Engineer: A lysine in a loop of our target, a bacterial KTSC domain-containing protein, meets both CDR1 and CDR3 of the starting nanobody.

The target is: MERSPVSSSNVESVGYDEDSETLEVEFKNGTLYQYFDVPQSAFNGLVNADSVGGYLAENIKGVYRYSRV

The starting nanobody is: EVQLLESGGGLVQAGDSLRLSCAASGRTSSIYAMGWFRQAPGKEREFVAAIIWGSGSTYYADSVKGRFTISRDNAKNTVYLQMNSLKPEDTAIYYCAAERLDGPPGADYDDAYAYWGQGTQVTVSS

How is that lysine held?

Analyst: It is the target's Lys61, numbering each chain sequentially rather than by an antibody scheme. CDR3 forms backbone hydrogen bonds with it and also covers the target's aromatic Phe27, Tyr33, Tyr35 and Tyr66. None of these binders has been made or assayed, so structures and outcomes alike are predictions.

Engineer: The first candidate swaps binder Leu101 to Ala. The leucine rests against target Ala57 and has a backbone hydrogen bond to Lys61. What happens?

Analyst: Predicted affinity is about the same, so the starting design stays. Alanine loses the Ala57 contact but keeps the backbone bond, suggesting that the leucine side chain adds little.

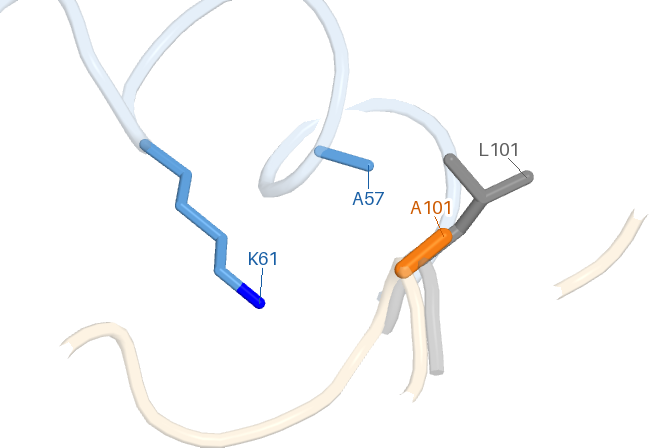
Leu101 to Ala, with the old side chain gray, the new one orange, and target Ala57 and Lys61 blue. In every panel, a dashed line is a polar contact in that particular model; only those that persist from model to model count as bonds in the text.

Engineer: What about Tyr32 to Asp, Leu101 to Trp, Asp102 to Leu and Ala107 to Gly? On the target, Tyr32 touches Lys61, Leu101 meets Ala57, Asp102 hydrogen-bonds to Ser9 and Asn10, and Ala107 grazes Tyr66.

Analyst: The set is computed to be unfavorable and is dropped. No reliable binding arrangement emerges, so contacts cannot single out a culprit.

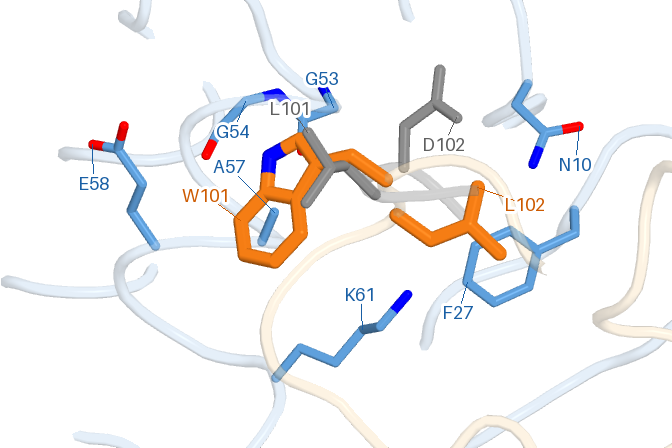
Asp102 to Leu and Leu101 to Trp, overlaid on the earlier pose near target Asn10, Ala57 and Lys61.

Engineer: Next are Glu99 to His, Gly103 to Lys, Pro104 to Ala and Gly106 to Ser. Glu99 forms a salt bridge with target Lys61, and Gly103 a backbone bond. Pro104 lies against target Phe27 and Tyr33, while Gly106 brushes Tyr33 and Tyr66.

Analyst: Predicted affinity is lower, and the binder's placement is uncertain. Replacing glycines and a proline may disturb the loop's shape.

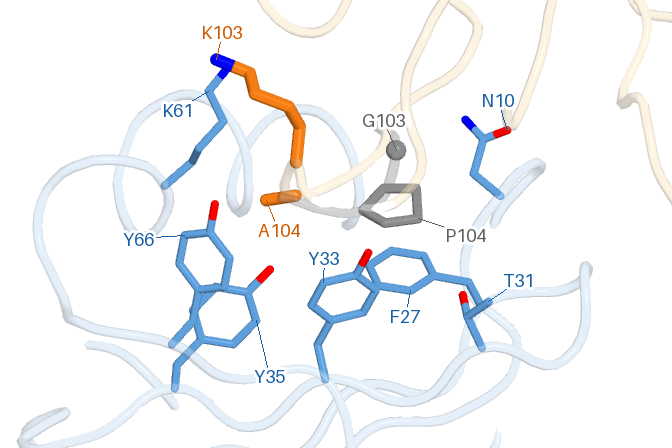
Pro104 to Ala and Gly103 to Lys, beside target Phe27, Tyr33 and Lys61.

Engineer: And Pro105 to Glu? The proline sits among target Phe27, Tyr33, Tyr35 and Tyr66.

Analyst: The modelled interface improves greatly, making this the best design so far. Glu105 hydrogen-bonds to target Tyr35, makes a backbone bond to Tyr33, and lies against Tyr35, Lys61 and Tyr66. Satisfying polar groups in this aromatic patch probably outweighs the losses elsewhere: binder Glu99's salt bridge, Arg100's bond to target Ser9, and Asp111's contact with target Thr31.

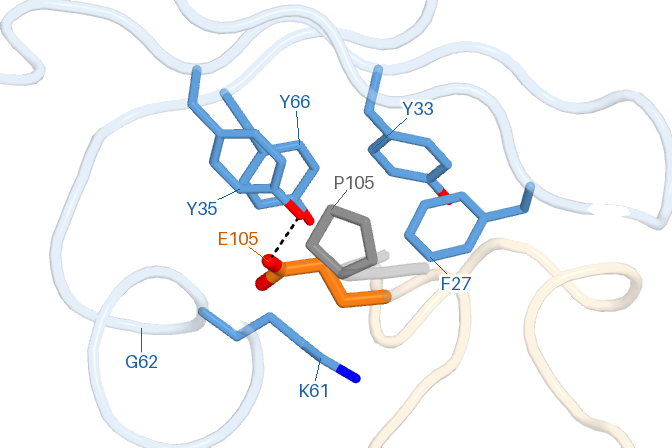
Pro105 to Glu, among target Tyr33, Tyr35, Lys61 and Tyr66.

Engineer: With Glu105 kept, consider Tyr32 to Glu, Asp102 to Ser, Pro104 to Leu and Asp111 to Trp. Their respective target partners are Lys61; Asn10 and Gly53; Phe27 and Tyr33; and Asn29 and Arg68.

Analyst: Predicted affinity is far lower, with no dependable model of the complex. Losing Asp111's salt bridge to Arg68 may contribute, but the swaps cannot be separated.

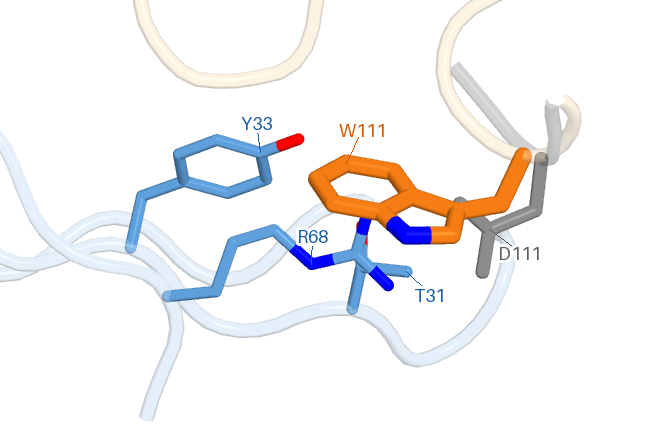
Asp111 to Trp, overlaid on the earlier pose near target Thr31, Tyr33 and Arg68.

Engineer: How about Tyr32 to Trp, Ala33 to Leu, Glu99 to Gln and Leu101 to Ala? Tyr32 touches target Lys61, Leu101 touches Ala57 and Lys61, and the others have no consistent partner.

Analyst: This is computed to be favorable, and all four swaps carry forward. Trp32 reaches target Gly62 as well as Lys61, Ala101 keeps the backbone bond, and Leu33 and Gln99 make no lasting contact. The larger ring may cover the target loop better, though no candidate isolates it.

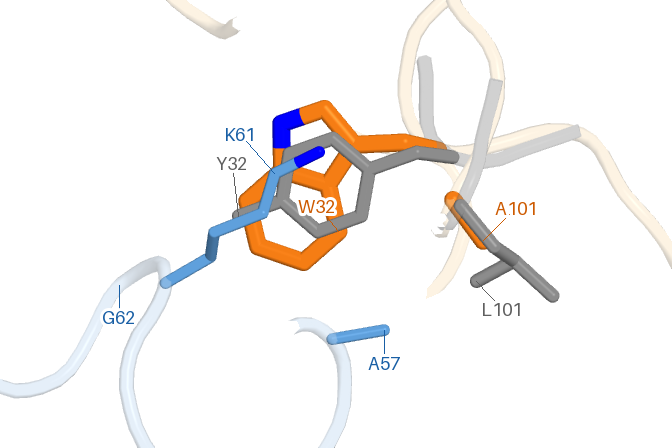
Tyr32 to Trp and Leu101 to Ala, beside target Ala57, Lys61 and Gly62.

Engineer: Suppose we now swap Glu105 to Pro, replacing the residue bonded to target Tyr33 and Tyr35.

Analyst: The modelled interface deteriorates, so glutamate stays. Proline touches the aromatic patch and Lys61 and gains a backbone bond to target Tyr66, but that apparently cannot replace glutamate's hydrogen bonds.

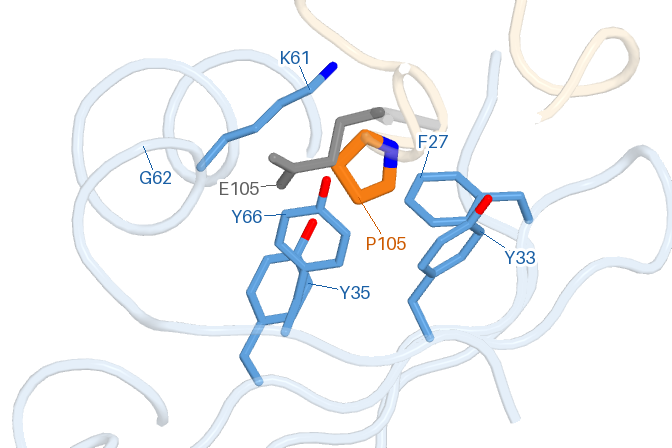
Glu105 to Pro, among target Phe27, Tyr33, Tyr35 and Tyr66.

Engineer: Binder Ala112 only skims target Tyr33. What does Ala112 to Glu do?

Analyst: It is computed to be strongly unfavorable. Yet Glu112 touches target Thr31, hydrogen-bonds to Tyr33 and forms a salt bridge with Arg68. Elsewhere, binder Asp102's bonds rearrange, and the backbone bond to Tyr33 passes from Glu105 to Gly106. The added contacts may pull CDR3 away from a better fit.

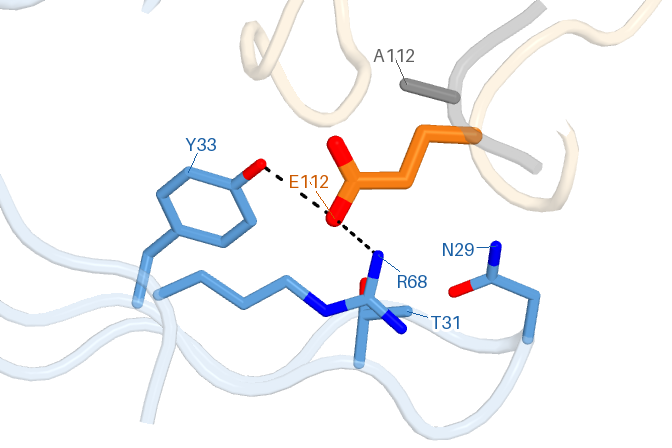
Ala112 to Glu, near target Thr31, Tyr33 and Arg68.

Engineer: And Asp111 to Glu? The aspartate has a backbone bond to target Asn29 and a salt bridge with Arg68.

Analyst: Predicted affinity is lower. The backbone bond survives, but the salt bridge goes. Since the charge is unchanged, the longer side chain probably misplaces the carboxylate.

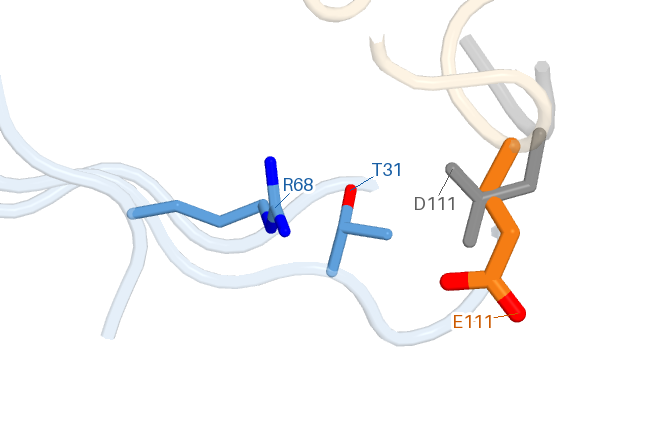
Asp111 to Glu, beside target Thr31 and Arg68.

Engineer: Another candidate pairs Ile52 to Asn, in CDR2, with Asp108 to His, in CDR3. Neither old residue consistently touches the target.

Analyst: Predicted affinity is higher, and both swaps join the best design so far. The new residues have no regular target partners either, so contacts don't explain the gain.

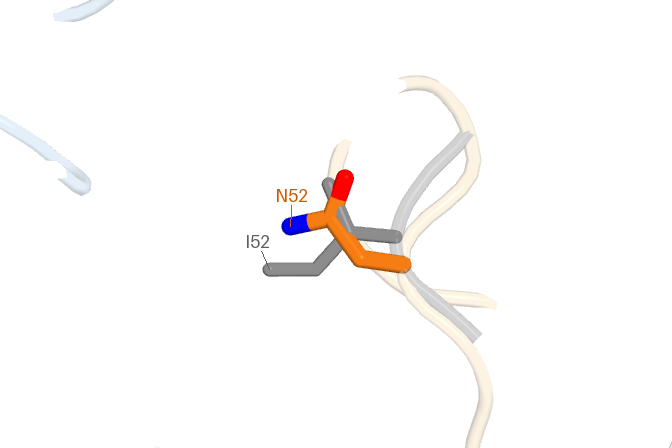
Ile52 to Asn, with no target residue close enough to draw.

Engineer: What of Arg100 to Thr, Asp102 to His, Gly103 to Phe and Glu105 to Lys? Arg100 and Asp102 meet target Asn10, Arg100 and Gly103 bond to Lys61, and Glu105 bonds to Tyr33 and Tyr35.

Analyst: The combination is computed to be highly unfavorable, and the binder finds no convincing position. Removing acids near target Lys61 or crowding the glycine's space could each be responsible.

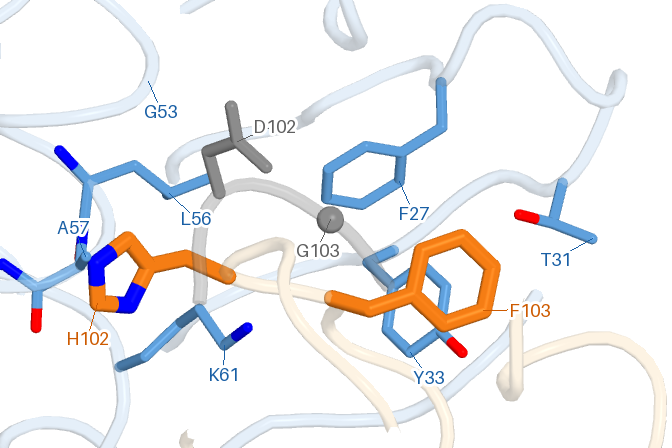
Asp102 to His and Gly103 to Phe, overlaid on the earlier pose near target Phe27, Gly53 and Lys61.

Engineer: Take Trp32 to Tyr, Trp53 to Leu, Glu105 to Pro and Ala112 to Asp. On the target, Trp32 covers Lys61 and Gly62, Trp53 has no stable partner, Glu105 bonds to Tyr33 and Tyr35, and Ala112 grazes Tyr33.

Analyst: The modelled interface deteriorates sharply. Tyr32 loses Gly62, and Pro105 trades glutamate's hydrogen bonds for a backbone bond to target Tyr66. Asp112 engages target Tyr33 and Arg68, apparently without compensating.

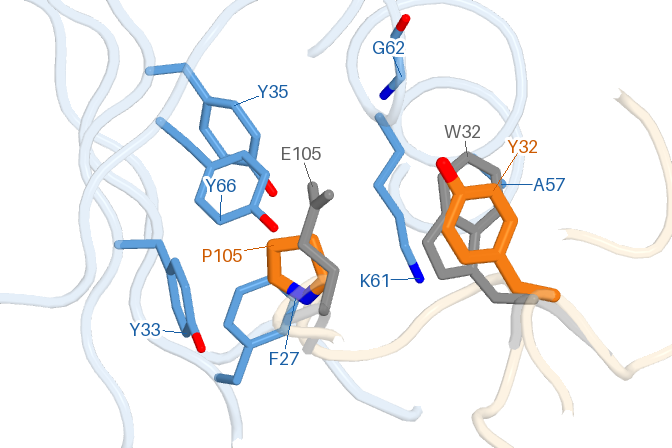
Glu105 to Pro and Trp32 to Tyr, near target Tyr35, Lys61 and Gly62.

Engineer: And just Trp32 to Tyr with Glu105 to Pro, starting from those same contacts?

Analyst: Predicted affinity is lower than for the best design so far. The contact with target Gly62 and glutamate's bonds disappear, although binder Gln99 and Pro104 gain bonds to Lys61. The milder drop suggests that Trp53 to Leu or Ala112 to Asp adds harm in the previous candidate, and the Glu112 result points toward the acid.

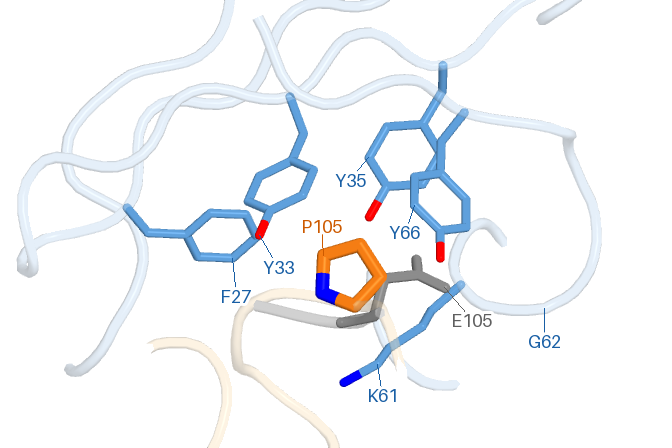
Glu105 to Pro, beside target Phe27, Tyr33, Lys61 and Tyr66.

Engineer: Binder Asp102 hydrogen-bonds to target Asn10 and nestles against Gly53. How does Asp102 to Arg fare?

Analyst: Predicted affinity is much lower, and no trustworthy pose remains. A long, positive side chain plausibly fits poorly where a short acid meets Asn10, and target Lys61 may repel it.

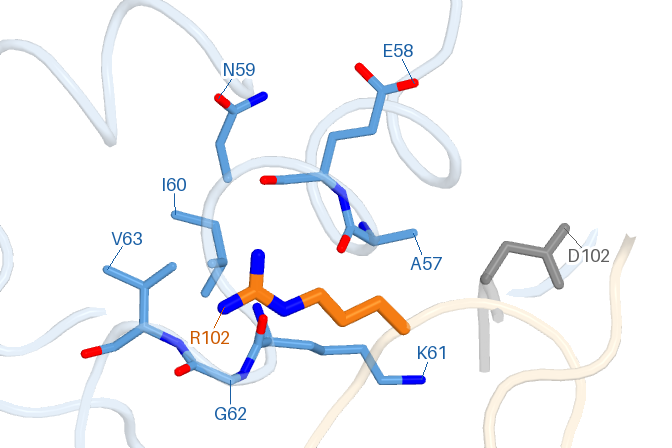
Asp102 to Arg, overlaid on the earlier pose near target Ala57, Glu58 and Lys61.

Engineer: What about Pro104 to Ser, where the ring leans on target Phe27 and Tyr33?

Analyst: That is computed to be unfavorable. Serine keeps both contacts and adds a hydrogen bond to target Asn29, while binder Arg100 gains one to Asn10. Proline's rigidity and nonpolar surface seem to be worth more.

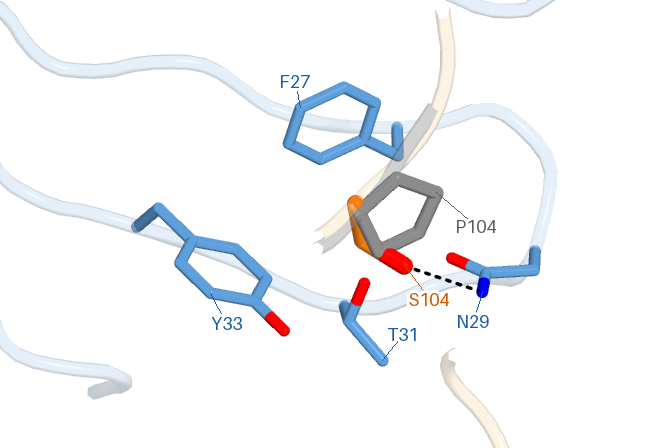
Pro104 to Ser, beside target Phe27, Asn29 and Tyr33.

Engineer: And Arg100 to Ser? The arginine lies against target Asn10 and has a backbone bond to Lys61.

Analyst: Predicted affinity is essentially unchanged, so arginine stays. Serine loses the Asn10 contact but retains the backbone bond, which is probably this position's main contribution.

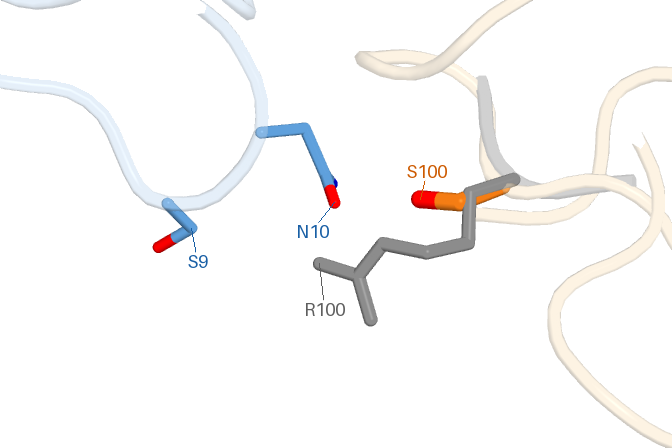
Arg100 to Ser, near target Ser9 and Asn10.

Engineer: Which design comes out best overall?

Analyst: The one with Trp32, Leu33, Asn52, Gln99, Ala101, Glu105 and His108. Its predicted affinity is far higher than the starting design's, and its interface is modelled with confidence.

Its sequence is: EVQLLESGGGLVQAGDSLRLSCAASGRTSSIWLMGWFRQAPGKEREFVAAINWGSGSTYYADSVKGRFTISRDNAKNTVYLQMNSLKPEDTAIYYCAAQRADGPEGAHYDDAYAYWGQGTQVTVSS

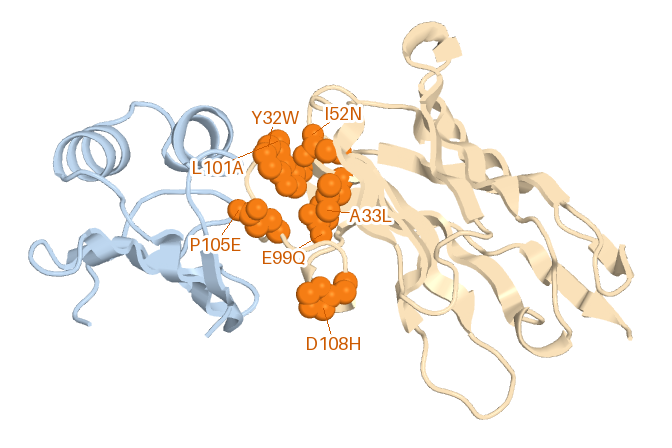
The final complex, with the target pale blue, the binder pale orange, and side chains that differ from the start as orange spheres.

Engineer: So what does this target want from a binder?

Analyst: The predictions favor a CDR3 that holds target Lys61 through backbone bonds from positions 100, 101 and 103, with small side chains tolerated at 100 and 101. They favor precisely placed acids: Glu105 at target Tyr35, the clearest single gain, Asp102 at target Asn10, and the short Asp111 at target Arg68. Proline at 104 suits the target's Phe27 and Tyr33, and tryptophan at 32 may help over Lys61 and Gly62.

They disfavor arginine at binder position 102, serine at 104, proline at 105, and glutamate at 111 or 112. Extra hydrogen bonds or salt bridges alone are a poor guide here, because a swap can add them and still lower predicted affinity.